Interviewer: What surface does this nanobody cover on its target, a DUF6285 domain-containing protein from Phenylobacterium?

The target sequence is: MITHPRTEELVESVRLWIDEIRPTLDPRNAFLARVAANALATVHRELTHGPDAEADAVRLVSGLLDREGGHAELNSELCDRIRSGDFTVETPGLLAALAVMARNQLAIDQPNYKPEGSL

The starting binder is: QVQLVESGGGLVQAGGSLTLSCVASGRTYIILAMGWFRQAPGKEREFVAAIRWSRGRTNYADSVKGRFTISRDDAKNTVYLQMNSLKPEETAVYYCAANVRGLNVTNPEEYVYWGQGTQVTVSS

The two are predicted to dock like this:
């Protein structure tokens, strides 16, 4: 049984420690610590949500294409079907799947983004 | 597009165990996570447990950690909630729900499809 913290847990622990000590630092180091903490927060989101977002994308695209495959292979075929016109905006489930995948990537990249007037 | 049917509810004594099941049918590939929620009379619906479909990652409400276990059977499109060491305050209608959006699996607003609910009554 593995008892070591997962990589994402280690990253989050360091980020929290940086935030804890930041008020004790001189202004230059406090600024650098904030930049470092923000970078670690992004890495933590990628580590924790990235694999889920990729797996979700694979499941959705696999269902649309009715075949199994890896993420890159499935995305390439999806793009080919859209480029050729086999898949269009009227293809059942296509727009919904694309919206879910886009929303999930946006949540990783820009967690506080709220599109104007879209709520 | 997706239908959810719960089963397994009933009457059980405090300290007892119960297993709930939820079968999904229809366009099940759009289901990215399955969750269990519960609602006691006069209370708001609250999150109990969730499992992501593709990677099996689980989340639990703090009040049930260590006593409840959520699992899934891909071949049957079924999710299970094993409830052990049940307490009288866990008397509620338990709802199965499907999350088709991928994130925020503990937030009921992210769940689009809901089952009819199954009553769980824990007597003291």

Designer: A largely helical one, mixing charged and nonpolar residues. The binder's CDR1 hydrogen-bonds through backbone to target Arg59, its CDR2 arginines pair with Asp52 and Asp56, and its CDR3 reaches Arg103 and Asn104. Numbering runs sequentially along each chain, without an antibody scheme. Every structure and change in binding here is predicted, not measured.

Interviewer: The first step changes the binder's isoleucine 30 to leucine and arginine 57 to proline. Is my colleague right to expect poorer binding?

Designer: Yes, far poorer in the prediction, with no reliable pose. Ile30 in CDR1 only grazes target Leu60, but Arg57 in CDR2 forms a salt bridge with target Asp52. Proline cannot supply that charge and constrains the backbone, though either substitution could be responsible.

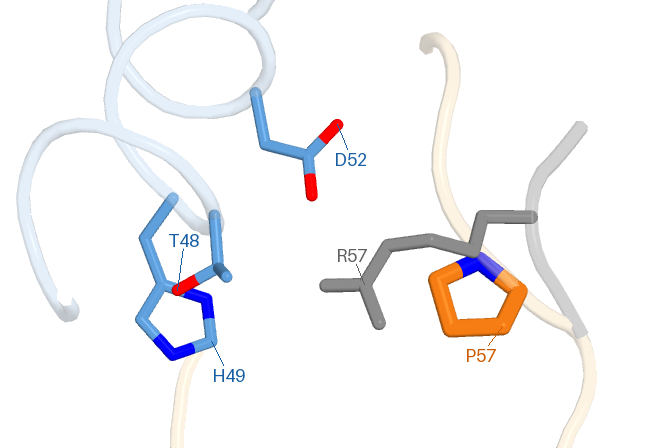
Arginine 57 to proline near target His49 and Asp52, with the old side chain gray, the new one orange and target residues blue. Throughout, dashed lines are the polar contacts of just the one model drawn; only those that persist from model to model count as bonds in the text.

Interviewer: What is the expected outcome of tyrosine 29 to valine with leucine 103 to proline?

Designer: Likely improved, so this becomes the baseline. The pose shifts. In CDR3, Leu103 rested against target Asn104, while proline also meets target Arg103 and Ala107. In CDR1, Val29 gives up tyrosine's contacts with Arg59 and Gly63, and Thr28 loses its bond to Arg59. However, binder Ile30 now packs against Arg59 and Leu60, and Leu32 trades Leu60 for target Val100. The new packing may outweigh the losses.

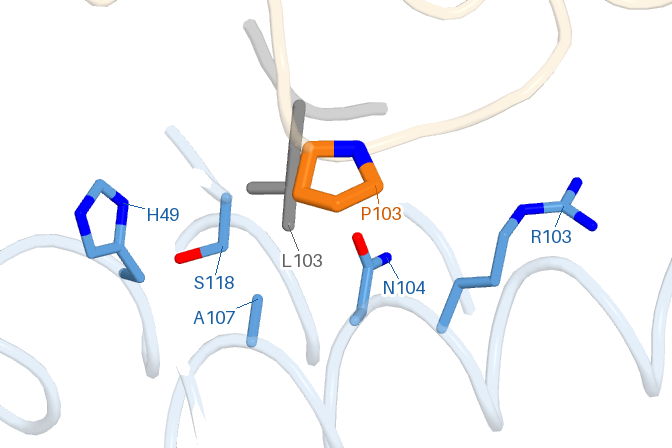
Leucine 103 to proline beside target Arg103, Asn104 and Ala107.

Interviewer: Should serine 54 to arginine, arginine 57 to lysine and asparagine 104 to leucine go into affinity maturation?

Designer: No, they are predicted to undermine binding severely, and no convincing complex emerges. In CDR2, Ser54 touches target Ala55 and hydrogen-bonds to Asp56, while Arg57 lies against Asp52. The binder's Asn104, in CDR3, has no stable contact. Arginine may be too bulky for serine's place, but its effect isn't isolated.

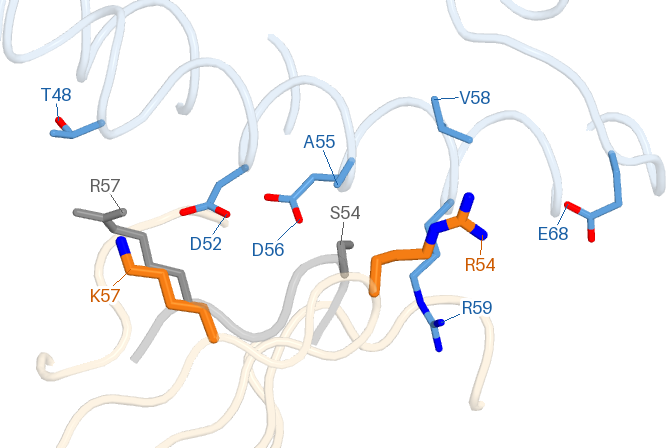
Serine 54 to arginine and arginine 57 to lysine near target Asp52, Ala55 and Asp56.

Interviewer: My colleague suspects that isoleucine 30 to phenylalanine with proline 103 to glycine weakens binding. Do you agree?

Designer: Yes, the predicted loss is large, with no dependable pose. Ile30 lies against target Arg59 and Leu60, where an aromatic ring may not fit. Glycine removes the side chain that meets target Arg103, Asn104 and Ala107, and probably loosens CDR3.

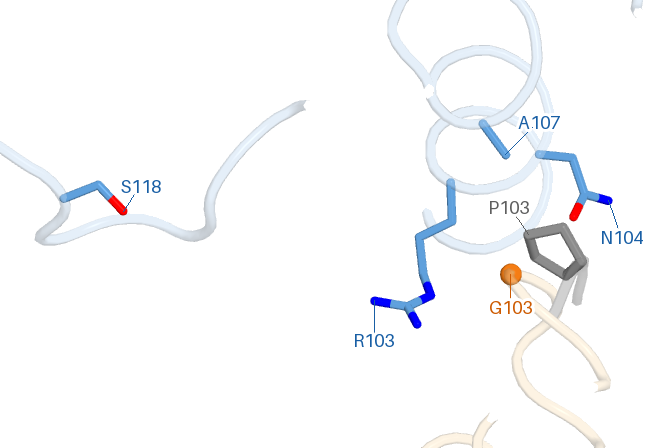
Proline 103 to glycine beside target Arg103, Asn104 and Ala107.

Interviewer: What is expected of valine 100 to asparagine with asparagine 104 to arginine, both in CDR3?

Designer: Binding is likely impaired. Binder position 100 only brushes the target's Val100, before and after. Arg104 gains just a glancing touch on target Pro111 and Tyr113. These contacts don't explain the decline.

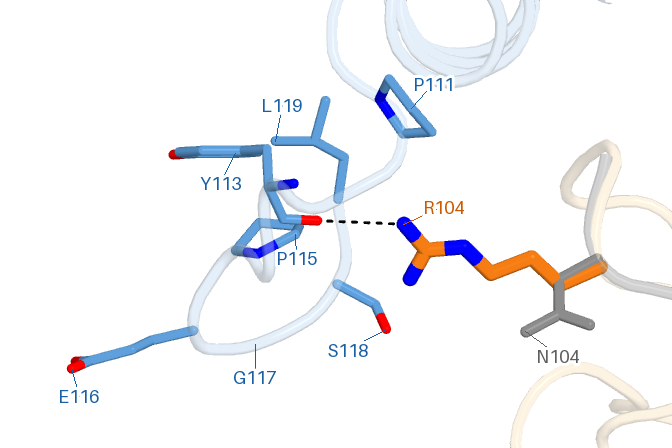
Asparagine 104 to arginine near target Pro111 and Tyr113.

Interviewer: Are arginine 52 to tryptophan and arginine 57 to tyrosine worth taking forward?

Designer: No, modelled binding falls sharply and the pose becomes uncertain. The binder's Arg52, in CDR2, forms salt bridges with target Asp52 and Asp56, and Arg57 also contacts Asp52. Neutral aromatic rings would leave this acidic patch with less positive charge to pair with.

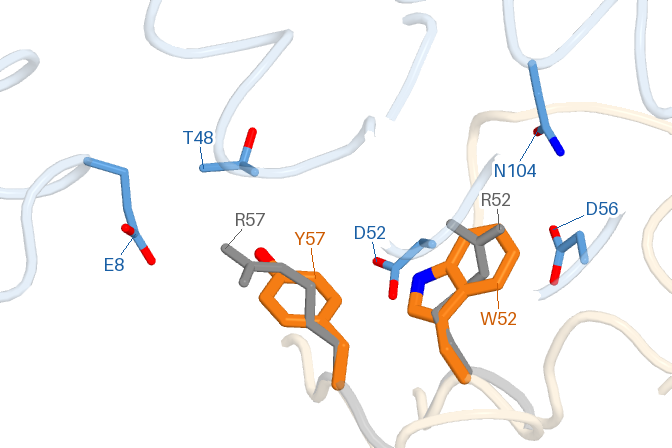
Arginine 52 to tryptophan and arginine 57 to tyrosine, laid onto the earlier pose near target Asp52 and Asp56.

Interviewer: Does leucine 32 to lysine with glutamate 109 to histidine bind more poorly, as my colleague thinks?

Designer: Much more poorly, the prediction says, with no settled pose. Leu32 in CDR1 packs against target Asp56 and Val100, whereas Glu109 in CDR3 has no lasting contact. Despite the nearby aspartate, I suspect position 32 needs a nonpolar side chain of leucine's size.

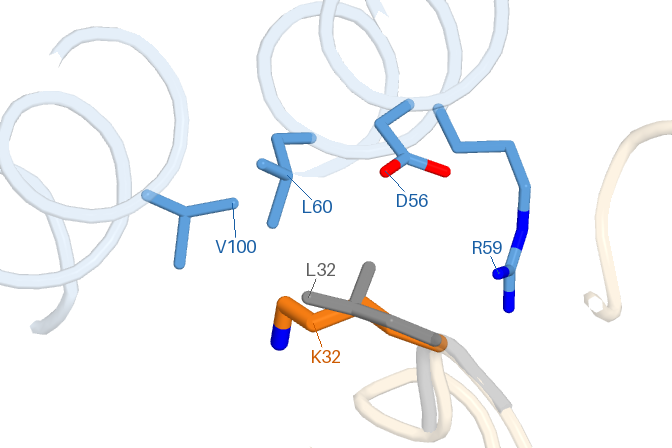
Leucine 32 to lysine, laid onto the earlier pose near target Asp56, Leu60 and Val100.

Interviewer: Give me the outlook for isoleucine 30 to asparagine, leucine 32 to tyrosine and arginine 52 to lysine.

Designer: Likely far weaker, without a credible pose. Asparagine puts a polar group by target Leu60, and tyrosine adds bulk against Asp56 and Val100. Lysine keeps its charge but lacks arginine's broad guanidinium group for bridging the aspartates. Any of these could hurt.

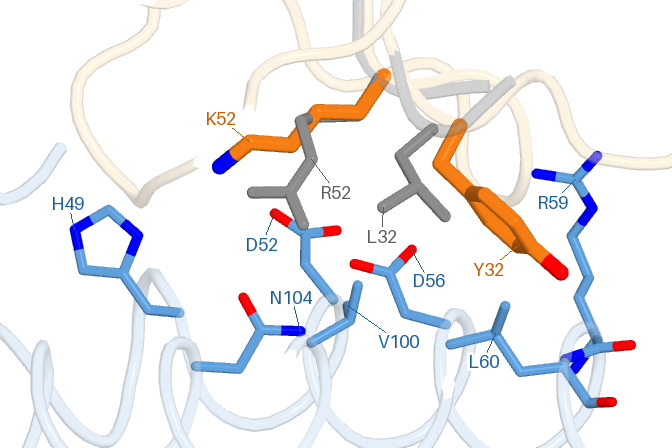
Arginine 52 to lysine and leucine 32 to tyrosine, laid onto the earlier pose near target Asp52, Asp56 and Val100.

Interviewer: Should maturation include isoleucine 30 to leucine with serine 54 to lysine?

Designer: No, predicted binding is much worse, and the binder finds no clear placement. Leucine branches differently from isoleucine, which may disturb packing on target Arg59 and Leu60. Lysine, like arginine earlier, may be too long where Ser54 meets target Ala55 and Asp56.

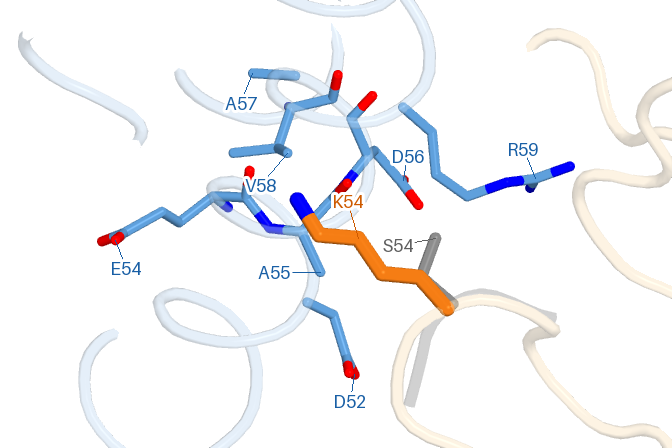
Serine 54 to lysine, laid onto the earlier pose near target Ala55, Asp56 and Arg59.

Interviewer: My colleague expects weaker binding from proline 103 to leucine with valine 105 to threonine. Is that your view?

Designer: No, it is predicted to bind more strongly and becomes the baseline. Proline touched target Arg103, Asn104 and Ala107. The restored leucine packs against His49, Asp52, Ala53, Asn104 and Ile108, far more widely than at the start, and adds a backbone hydrogen bond with Asn104. Position 105 in CDR3 has no steady contact either way. Binder Ser54 loses its hold on Ala55 and Asp56, and Leu32 leaves target Val100. Leucine's reach probably explains the gain, though threonine may help indirectly.

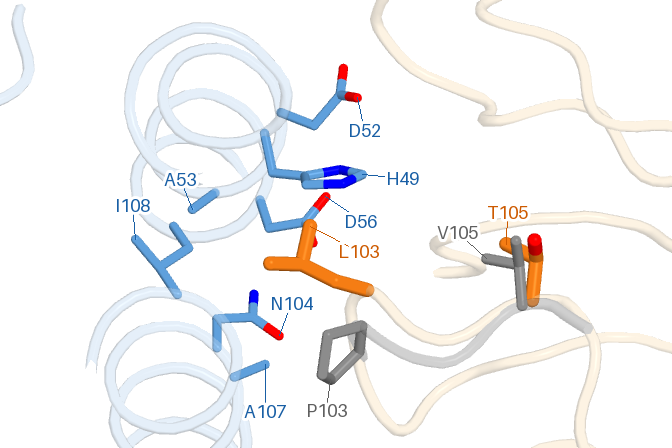
Proline 103 to leucine and valine 105 to threonine, with target His49, Ala53, Asn104 and Ile108.

Interviewer: What do you expect from isoleucine 30 to serine, serine 54 to alanine and threonine 106 to proline?

Designer: Likely weaker binding. Ala54 sits more closely on target Ala55 and Arg59, binder Val29 gains a backbone bond to Arg59, and Leu32 regains target Val100. But Ser30 gives up isoleucine's packing, merely skimming Arg59, and Leu103 loses its bond with target Asn104. Position 106 makes no stable contact before or after, though proline might distort CDR3.

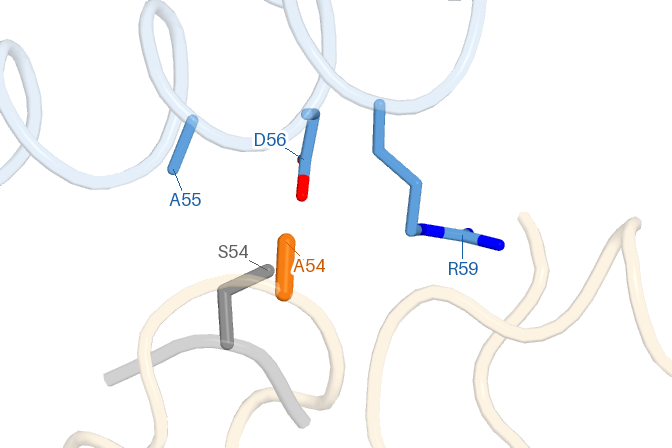
Serine 54 to alanine beside target Ala55, Asp56 and Arg59.

Interviewer: Would you advance leucine 103 to serine with glutamate 109 to proline?

Designer: No, the pair is predicted to weaken binding. Ser103 keeps the backbone bond with target Asn104 and touches Arg103, but leucine's broad packing disappears. Binder Leu32 recovers target Val100, and position 109 still has no steady partner. This suggests that the side chain at 103 matters beyond its backbone bond.

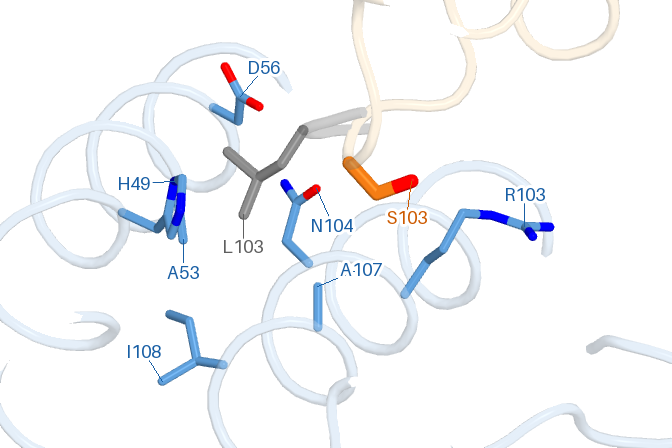
Leucine 103 to serine among target His49, Arg103, Asn104 and Ile108.

Interviewer: Take valine 29 to tyrosine, asparagine 104 to tyrosine and asparagine 107 to aspartate. Is binding poorer, as my colleague supposes?

Designer: No, predicted binding improves, giving a new baseline. None of the replaced residues had a stable contact. Tyr29 restores its backbone bond to target Arg59 and packs on Leu60 and Gly63. In CDR3, Tyr104 spreads its ring across target Ala107, Tyr113, Lys114, Ser118 and Leu119, while Asp107 forms a salt bridge with Lys114. Binder Thr28 bonds to Arg59 again as Ile30 leaves it, and Leu32 meets both Leu60 and Val100. Each substitution adds contacts, so none gets sole credit.

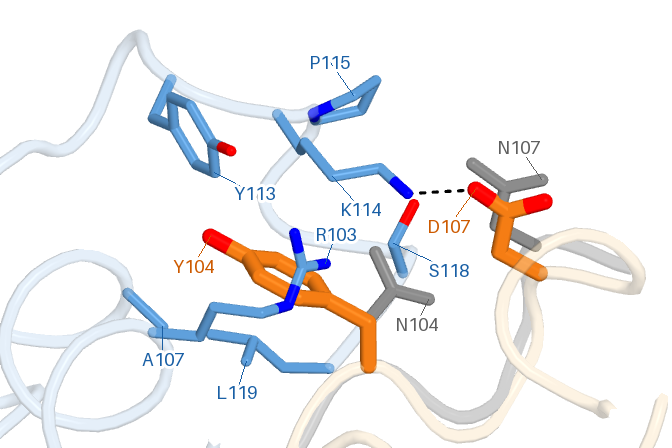
Asparagine 104 to tyrosine and asparagine 107 to aspartate near target Tyr113, Lys114 and Leu119.

Interviewer: What is the forecast for tyrosine 29 to leucine, leucine 103 to arginine and aspartate 107 to serine?

Designer: Likely much impaired, with no trustworthy pose. The variant removes the ring lying on target Leu60 and Gly63, puts a charge where leucine meets Ala53 and Ile108, and drops the acid paired with Lys114. Each is a plausible cost.

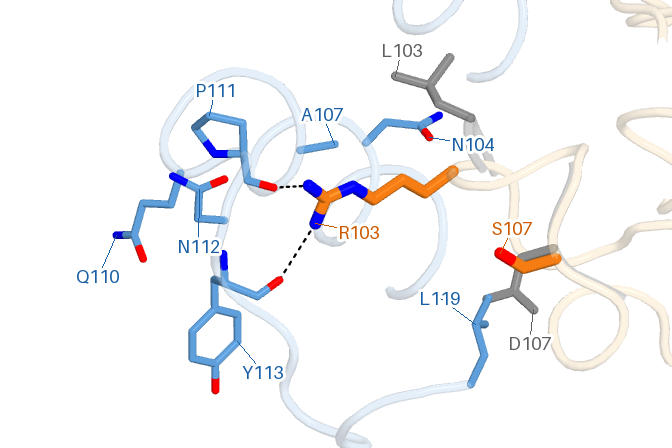
Leucine 103 to arginine and aspartate 107 to serine near target Asn104, Ala107 and Tyr113.

Interviewer: Do isoleucine 30 to asparagine, leucine 103 to asparagine and aspartate 107 to glutamate belong in maturation?

Designer: No, computed binding drops steeply and the pose is unresolved. Ile30 now only grazes target Leu60, and glutamate keeps the charge facing Lys114, albeit with a longer reach. My main suspect is polar Asn103 replacing leucine against target Ala53 and Ile108.

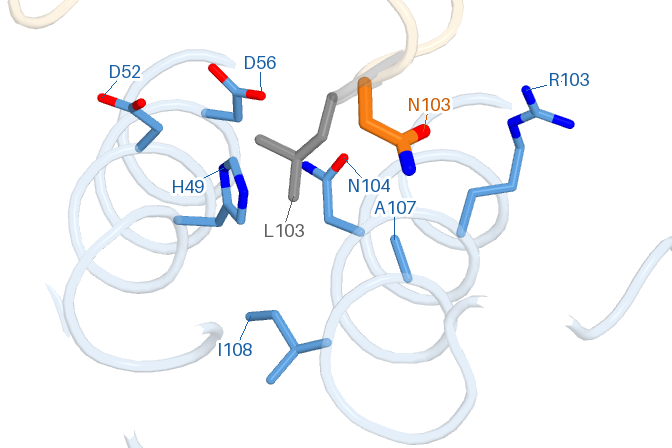
Leucine 103 to asparagine near target Asp52, Asn104 and Ile108.

Interviewer: Which design is best overall?

Designer: The baseline that introduced Tyr104 and Asp107, which is predicted to bind far better than the start, with a confident interface. Positions 29 and 103 have reverted, leaving asparagine 104 to tyrosine, valine 105 to threonine and asparagine 107 to aspartate. In this model, binder Thr105 and Thr106 also hydrogen-bond with target Ser118, and Glu110 pairs with target Arg103 and Lys114.

Its sequence is: QVQLVESGGGLVQAGGSLTLSCVASGRTYIILAMGWFRQAPGKEREFVAAIRWSRGRTNYADSVKGRFTISRDDAKNTVYLQMNSLKPEETAVYYCAANVRGLYTTDPEEYVYWGQGTQVTVSS

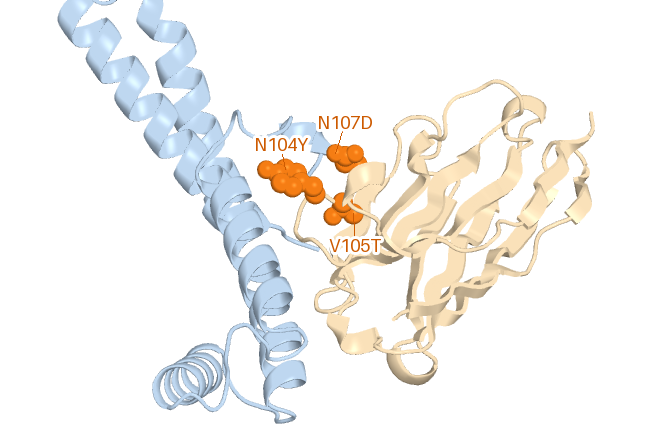
The final complex, with the target pale blue, the binder pale orange and side chains that differ from the start as orange spheres.

Interviewer: So what does this target want from a binder?

Designer: The predictions favor a CDR1 whose backbone holds target Arg59, with Tyr29 and Leu32 packing around Leu60. In CDR2, they favor Arg52 and Arg55 facing the target's acidic patch. In CDR3, they favor nonpolar leucine at 103, an aromatic at 104 against the target's Tyr113 loop, and aspartate at 107 for Lys114.

They argue against glycine, polar or charged residues at binder position 103, long basic side chains at 54, and replacing Ile30, Leu32, Arg52 or Arg57. Because substitutions always come in groups here, each of these preferences remains an inference.